The target was a DUF86 domain-containing protein from Bacteroidota.

Target sequence: MRDERVYMQDIIESIELIFNYIGEKTEFEFSQNLLIQDAVYRSFEIIGEATANLSEEFRQKYPEVEWRLMRAMRNKLAHEYFGISSQTIYNTVQQNLPVLLTKLRHIYLSL

Starting antibody Fv (numbered sequentially along each chain, with H: for heavy, L: for light and no prefix for target residues): VH: QITLKESGPTLVKPTQTLTLTCTFSGFLLSLRGLEVSWIRQPPGKALEWLALILFDNDKHNNPSLKSRLTVTKDTSKNQVVLTMTNMDPVDTATYYCARVTYTGSLNYWGQGTLVTVSS VL: DIQMTQSPSSLSTSVGDRVTITCRASQGINIRVAWYQQKPGKAPKLLIYEADKLQSGVASRFSGSGSGTDFTFTISSLQPEDVATYFCQQVKDYPQTFGQGTKLEIK

Structure prediction before any mutation:
């Protein structure tokens, strides 16, 4: 499939949805809202699946992206019968996703 | 859900510096991924792209306006600021700020503010 | 700079008619074009992005097509509320220039 652009759109939009879902909530507020937590978990699952569908050649072309981190979220959800803690998810969103989104948007604009 | 609002003076004298502020509401996190463009429209005329500030603070100004434009971002206030030096009557226009999507399109616009430049 | 030449500059037609507006880029811009509707006294509203994608909440009578240098915006069946000025914008390169606009009126 020639559609690395489609998979990149899925990834970018899912990250933006995570930001929308969390909004201005604190870690505590996020921990108290199971519906929002489930929406965020689903968005990470989509990110992982879309990343897995990108070709190895495409991923090697952009080594500045931590593709393993993005796939690890998908694998974590697939292998654990207890979910990732709400604190871990919140910290990932706050610490890792903004830089990742920056890199992904730059790549998307070149496609 | 996301809203933008321009604020600043509506009347400016020639040679003065214009400062316009675009204030966002909706998300604190969205400001880290928020890309903003400034656009103006002289009365009855076409839209003119002025400037863009990207999520990593990379900036692009319309070369026809050279060094007159400065765009800055204040994430603690959810604000983007446009500064335009040496205003002239030909700069009379409605000034807009708009959110730039990852596709480059402008999906949310402020209501605009008319800035009149006259003695 | 990439110039966007939009035509026609104005158009008067009847409710129910098909409306076609074109933009030509001075150099190749792939699919990096957006189309906007602007009613008097209002900010522009995004209708079409990436040449042919409909923005969420926009009526399906609006469509776009094209790639490279030639782009078309279509209203399949003109409605009274579609009276506005329409702009294209290239978003391939800086400055991200607009077309001059097409003023659409009903006879």
């Amino acid at each position: 499939m020639r559609d690395e652009r489609v998979y990149m759109q899925d990834i970018i939009e899912s990250i933006e949805l995570i930001f929308n879902y969390i909004g201005e909530k604190t870690e505590f507020e996020f921990s108290q809202n199971l519906l929002i937590q489930d929406a965020v978990y689903r968005s990470f699952e989509i990110i992982g699946e879309a990343t897995a569908n990108l070709s190895e050649e495409f991923r090697q072309k952009y080594p500045e992206v931590e593709w393993r981190l993005m796939r690890a979220m998908r694998n974590k959800l697939a292998h654990e019968y207890f979910g990732i803690s709400s604190q871990t998810i919140y910290n990932t969103v706050q610490q890792n996703l903004p830089v990742l989104l920056t890199k992904l948007r730059h790549i998307y604009l070149s496609l | 859900q996301i809203t933008l609002k321009e604020s600043g003076p509506t009347l400016v004298k020639p040679t003065q510096t214009l400062t316009l502020t675009c204030t966002f509401s909706g998300f604190l996190l969205s400001l880290r991924g928020l890309e903003v463009s400034w656009i103006r429209q002289p009365p009855g005329k076409a839209l003119e792209w002025l400037a863009l500030i990207l999520f990593d603070n990379d900036k692009h100004n319309n070369p026809s306006l050279k060094s007159r434009l400065t765009v800055t971002k204040d994430t603690s206030k959810n604000q983007v600021v446009l500064t335009m030096t040496n205003m002239d009557p030909v700069d009379t226009a409605t000034y807009y700020c708009a959110r730039v999507t990852y596709t480059g399109s402008l999906n949310y616009w402020g209501q605009g503010t008319l800035v009149t430049v006259s003695s | 700079d990439i110039q966007m030449t939009q035509s026609p500059s104005s158009l008067s037609t009847s409710v129910g008619d098909r409306v076609t507006i074109t933009c030509r880029a001075s150099q190749g811009i792939n699919i990096r074009v957006a189309w906007y509707q602007q009613k008097p006294g209002k900010a522009p509203k995004l209708l079409i992005y990436e040449a042919d994608k409909l923005q969420s909440g926009v009526a399906s009578r609006f469509s776009g097509s094209g790639s490279g240098t030639d782009f078309t915006f279509t209203i399949s069946s003109l409605q009274p509320e579609d009276v506005a000025t329409y702009f294209c914008q290239q978003v391939k390169d800086y400055p991200q220039t607009f077309g001059q606009g097409t003023k659409l009126e009903i006879k």

Every structure and binding outcome described here was computed, and none was measured.

Trial 1 combined L:N30K + L:E50L and underperformed the starting design in silico. L:N30, in CDR-L1, had only grazed L111, whereas L:E50, in CDR-L2, had hydrogen-bonded to Q9 and Y108. The variant could not be placed reliably on the target, so its new contacts were unknown. A leucine side chain cannot make those hydrogen bonds, which offered a likely explanation, but this trial did not separate the two swaps.

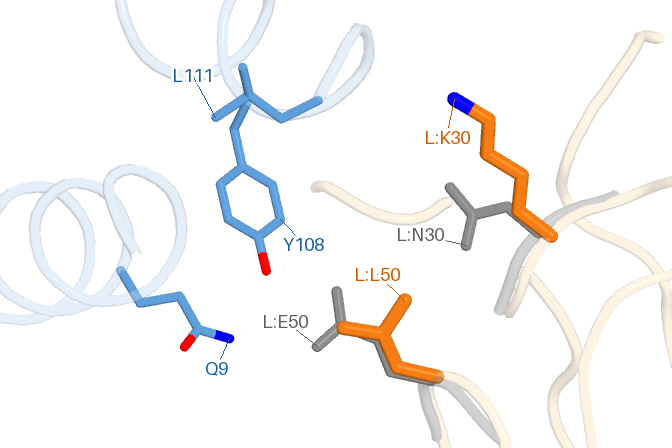
L:N30K + L:E50L laid onto the earlier design's pose, with old side chains in gray, new ones in orange and target residues Q9, Y108 and L111 in blue. These views use one predicted model apiece and draw its polar contacts as dashes; the discussion ignores those that don't recur across predictions.

Trial 2, H:Y102T, gave a poorer predicted binder than the start. This CDR-H3 tyrosine had lain against Q9, I12, E13, R105 and Y108, spanning helices from both ends of the target sequence, and had hydrogen-bonded to E13. No dependable pose emerged with threonine. It retains a hydroxyl, but was probably too short to reach E13 or cover the surface beneath the ring.

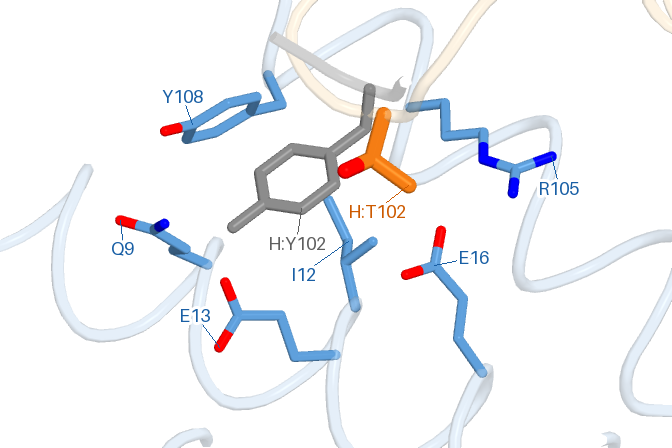
H:Y102T among target residues Q9, I12, E13, R105 and Y108.

In trial 3, L:R32Y was predicted to bind more weakly than the start. The CDR-L1 arginine had donated a hydrogen bond to the backbone of Y108, while sitting close to the similarly charged R5. Tyrosine removed that potential repulsion, yet the binding pose became uncertain. Its bulky, rigid ring may have been unable to present a donor to the backbone as arginine did.

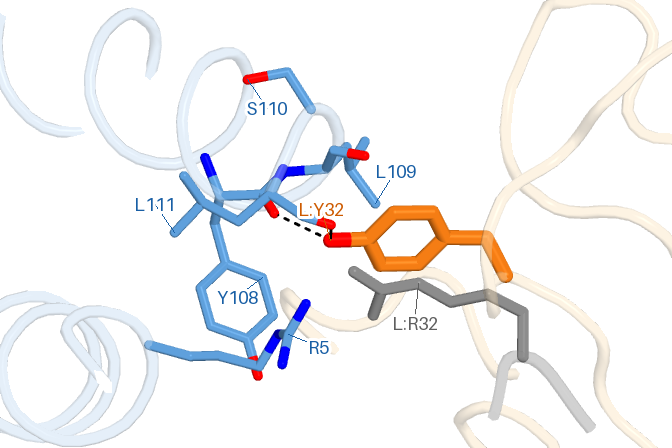
L:R32Y beside R5 and the target's Y108 to L111 segment.

Trial 4 made the swap H:Y102F, which underperformed the start in silico. Phenylalanine kept the ring that had rested on the target's helices but lacked the hydroxyl for bonding to E13. With no trustworthy model of the complex, the ring's new position was unknown. The result suggested that aromatic packing alone was insufficient here and that the polar tip mattered.

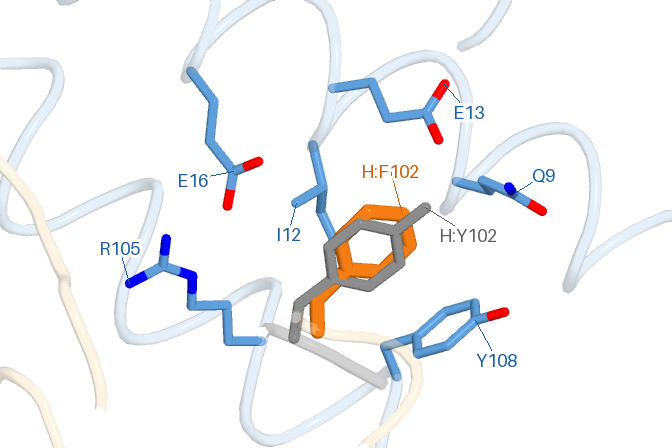
H:Y102F with target residues Q9, I12, E13, E16, R105 and Y108.

Trial 5 paired H:F55Q + H:Y102M, and the variant was a poorer predicted binder than the start. H:F55, in CDR-H2, had made only glancing contact with the target's T102, and neither new side chain could be located with confidence. Methionine offers neither tyrosine's flat ring nor its hydroxyl, so the loss fitted the earlier swaps at H:Y102, although H:F55Q may also have contributed.

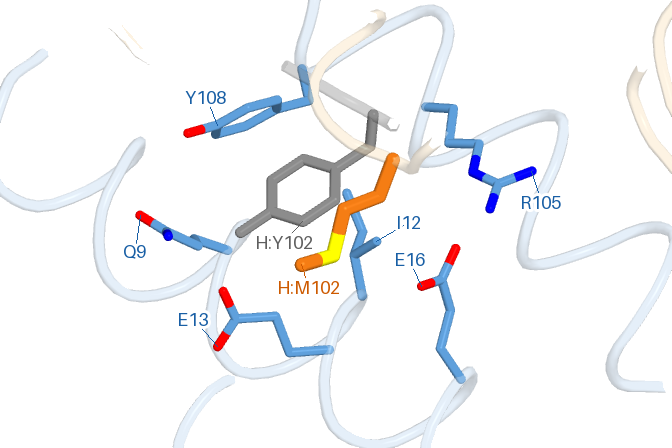
H:Y102M near target residues Q9, I12, E13, R105 and Y108.

With H:T103L, trial 6 was predicted to bind more weakly than the start. This CDR-H3 threonine had merely brushed Y108, and the leucine variant yielded no reliable pose. The contacts did not explain the loss. One possibility was that the small, branched threonine supported the loop shape that positioned neighbouring H:Y102.

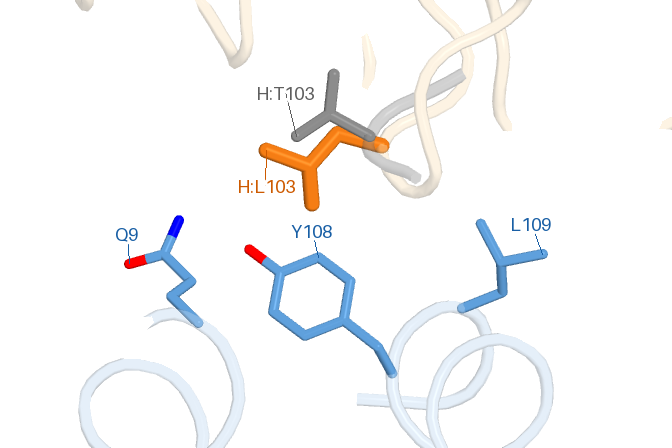
H:T103L superimposed on the earlier design's pose, with target residues Q9, Y108 and L109.

Trial 7, H:F27Y + H:R32L, underperformed the start in silico. Both CDR-H1 residues had been at the margin of the interface, H:F27 near N20 and E24, and H:R32 near Q94 and P98. The variant's placement was uncertain. Such faint original contacts gave no clear reason for the result, and neither swap could be singled out.

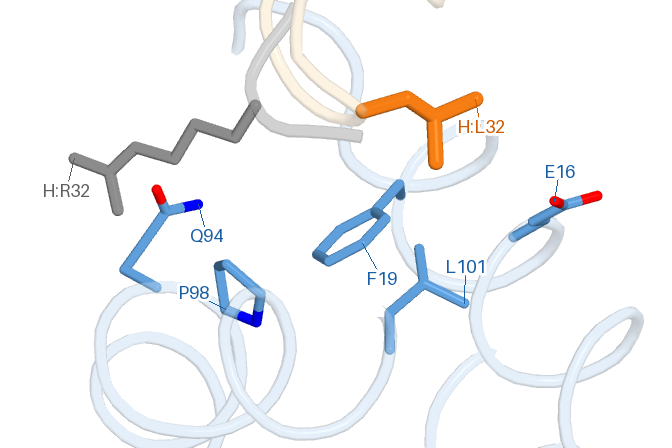
H:R32L with target residues E16, F19, Q94, P98 and L101.

Trial 8 introduced H:R32I + H:Y102L and produced a poorer predicted binder, leaving the start as the running best. H:R32 had had little contact to lose, whereas H:Y102 had supplied broad packing and the bond to E13. The new complex could not be modelled reliably. Losing the tyrosine was a plausible cause, so the trial said little about isoleucine at H:32.

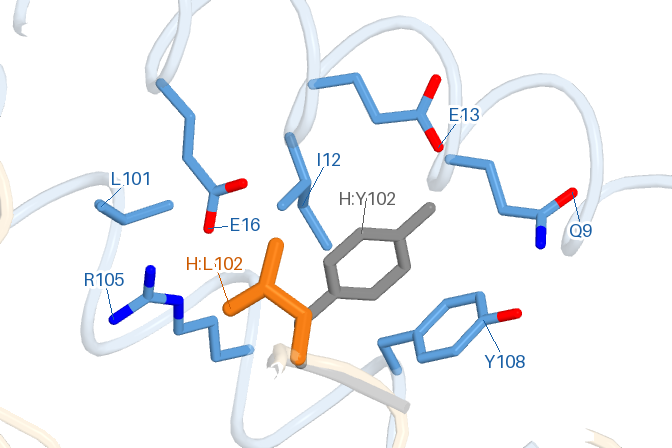
H:Y102L laid onto the earlier design's pose, among target residues Q9, I12, E13, R105 and Y108.

Trial 9 made the swap H:R32P, which outperformed the start in silico by a large margin and became the running best. Where arginine had skimmed Q94 and P98, proline packed against F19 and P98. Next door, H:L31 gained contact with G23, while H:D56 lost its packing against T102. Proline's compact, nonpolar ring appeared to suit this hydrophobic patch. Its restricted backbone may also have shaped CDR-H1 in a way that leucine and isoleucine could not, although those residues had been tested only alongside other swaps.

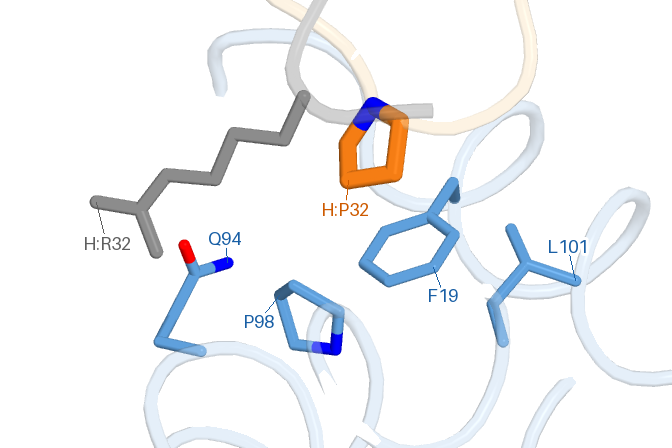
H:R32P beside target residues F19, Q94, P98 and L101.

Trial 10 added H:E35D to that design and was predicted to bind more tightly, so the swap was carried forward. Both glutamate and aspartate at this CDR-H1 position formed a salt bridge with R105. With aspartate, H:F55 also settled against R105. The shorter acid may have held the target's arginine in a position better suited to that packing. The gain came despite the positive charge of H:R99 lying close to R105, as it had in the starting design.

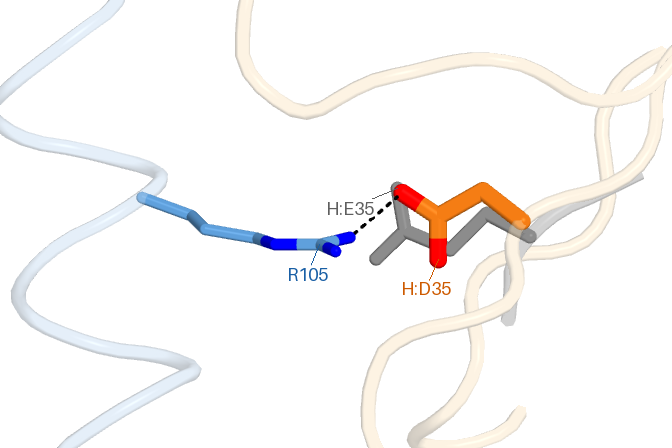
H:E35D and target residue R105.

In trial 11, L:N30F gave a far poorer predicted binder than the running best. By this stage L:N30 was hydrogen-bonded to the backbone of L111. Phenylalanine replaced that bond with packing against R5 and L111, and L:I31 lost its own contact with R5. The new nonpolar contact apparently did not compensate for a lost backbone bond and a disturbed neighbour.

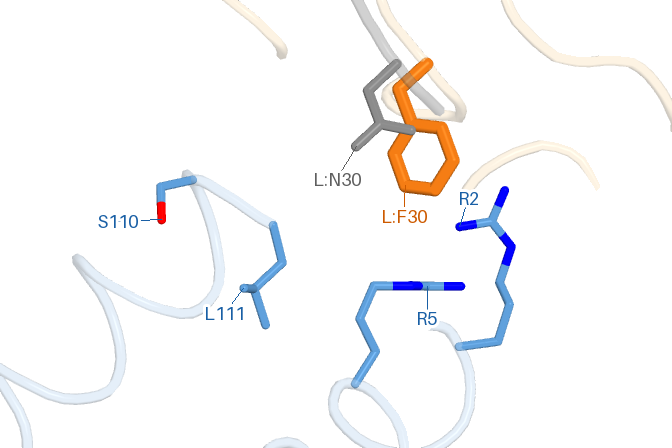
L:N30F with target residues R2, R5, S110 and L111.

Trial 12 joined H:T103L + L:R32F and was predicted to bind far more weakly than the running best. In that design H:T103 lightly touched Y108 and L109, while L:R32 lay against L109 and hydrogen-bonded to the backbone of Y108, L109 and L111. The variant had no credible pose. Phenylalanine's side chain could not have supplied those bonds, but H:T103L had already been unfavorable alone, so either swap or both could have been responsible.

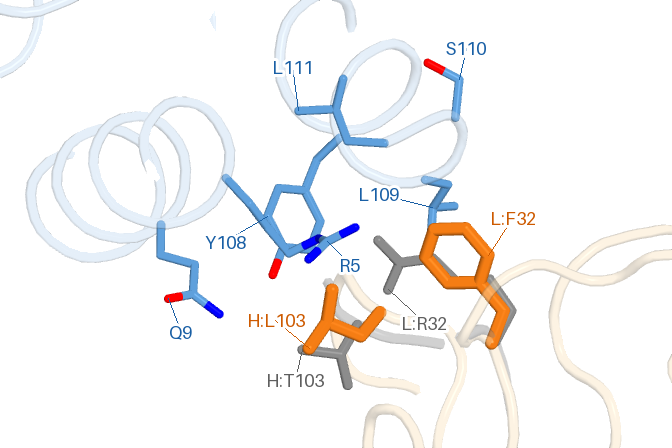
H:T103L + L:R32F overlaid on the earlier design's pose, with target residues R5, Q9 and Y108 to L111.

Trial 13 tested L:E50L alone, and it greatly underperformed the running best in silico. The glutamate had hydrogen-bonded to Q9 and Y108 and also rested against Y108. With leucine, the antibody could no longer be positioned with confidence. This isolated one of the swaps from trial 1 and suggested that the site needed a hydrogen-bond acceptor, for which nonpolar bulk was no substitute.

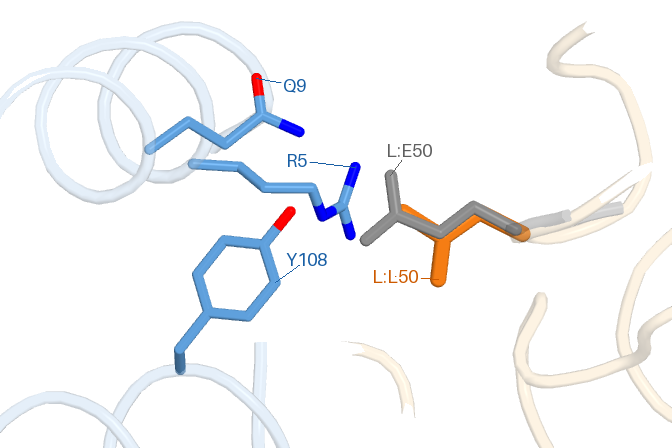
L:E50L laid onto the earlier design's pose, near target residues R5, Q9 and Y108.

Trial 14, L:R32H, was predicted to bind about as tightly as the running best, which kept its arginine. Histidine preserved the packing against L109 and the backbone bonds to L109 and L111. It gave up the bond to Y108 but also avoided the like-charge pairing with R5, and these effects may have cancelled. Set beside the tyrosine and phenylalanine variants, it suggested that well-placed hydrogen-bond donors mattered more here than a full positive charge.

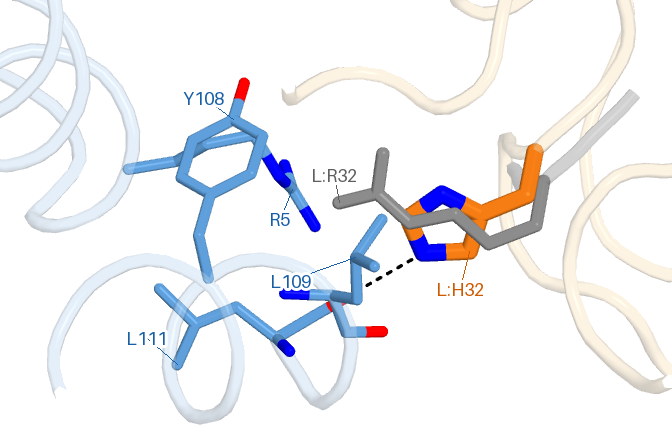
L:R32H with target residues R5, Y108, L109 and L111.

Trial 15 combined H:D56N + H:G104N, gave a better predicted binder and became the running best. At H:56, in CDR-H2, asparagine remained as marginal to T102 as aspartate had been. At H:104, in CDR-H3, asparagine packed against L109, which glycine had scarcely reached. H:R99 was also no longer close to R105. Added packing and reduced repulsion could both have helped, but neither swap was tested alone, and removing the charge at H:56 might also have mattered.

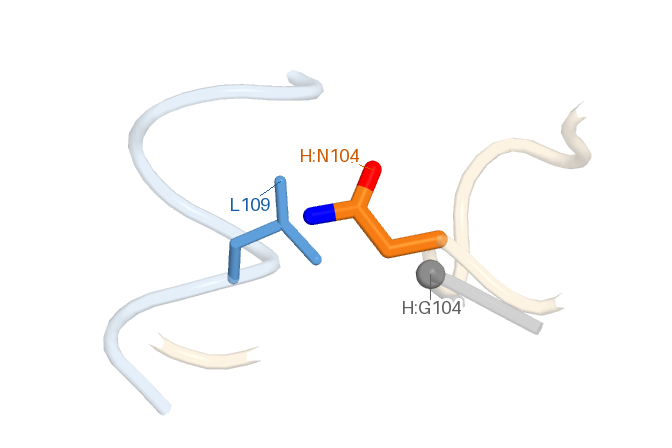
H:G104N and target residue L109.

The best design overall carried H:R32P + H:E35D + H:D56N + H:G104N, with the light chain unchanged. It was predicted to bind far more tightly than the start, and its interface was modelled with confidence.

Final design: VH: QITLKESGPTLVKPTQTLTLTCTFSGFLLSLPGLDVSWIRQPPGKALEWLALILFNNDKHNNPSLKSRLTVTKDTSKNQVVLTMTNMDPVDTATYYCARVTYTNSLNYWGQGTLVTVSS VL: DIQMTQSPSSLSTSVGDRVTITCRASQGINIRVAWYQQKPGKAPKLLIYEADKLQSGVASRFSGSGSGTDFTFTISSLQPEDVATYFCQQVKDYPQTFGQGTKLEIK

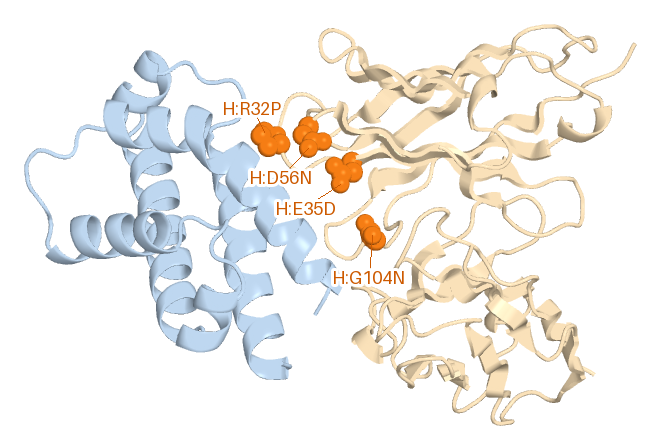
The whole final complex, with the target in pale blue, the binder in pale orange and side chains that differ from the start as orange spheres.

On the heavy chain, the predictions favored tyrosine at H:102, with its ring across Q9, I12, R105 and Y108 and a hydrogen bond to E13. Around R105 they preferred aspartate to glutamate at H:35, accompanied by a backbone bond from H:G33 and by H:F55 lying against L101, T102 and R105. Proline at H:32, against F19 and P98, gave the largest predicted gain, with H:L28 and H:L31 covering E24 and G23 nearby. Asparagines at H:56 and H:104 were favored as a pair, the latter reaching L109.

On the light chain, the predictions favored polar partners: glutamate at L:50 for Q9 and Y108, asparagine at L:30 for the L111 backbone, and arginine or histidine at L:32 for the backbone at the end of the target sequence. They argued against tyrosine at L:32, phenylalanine at L:30 and probably L:32, leucine at L:50 or H:103, and every tested replacement of H:Y102. Overall, the modelled target favored compact packing at lightly engaged positions, provided that the side chains making its hydrogen bonds and salt bridge stayed polar.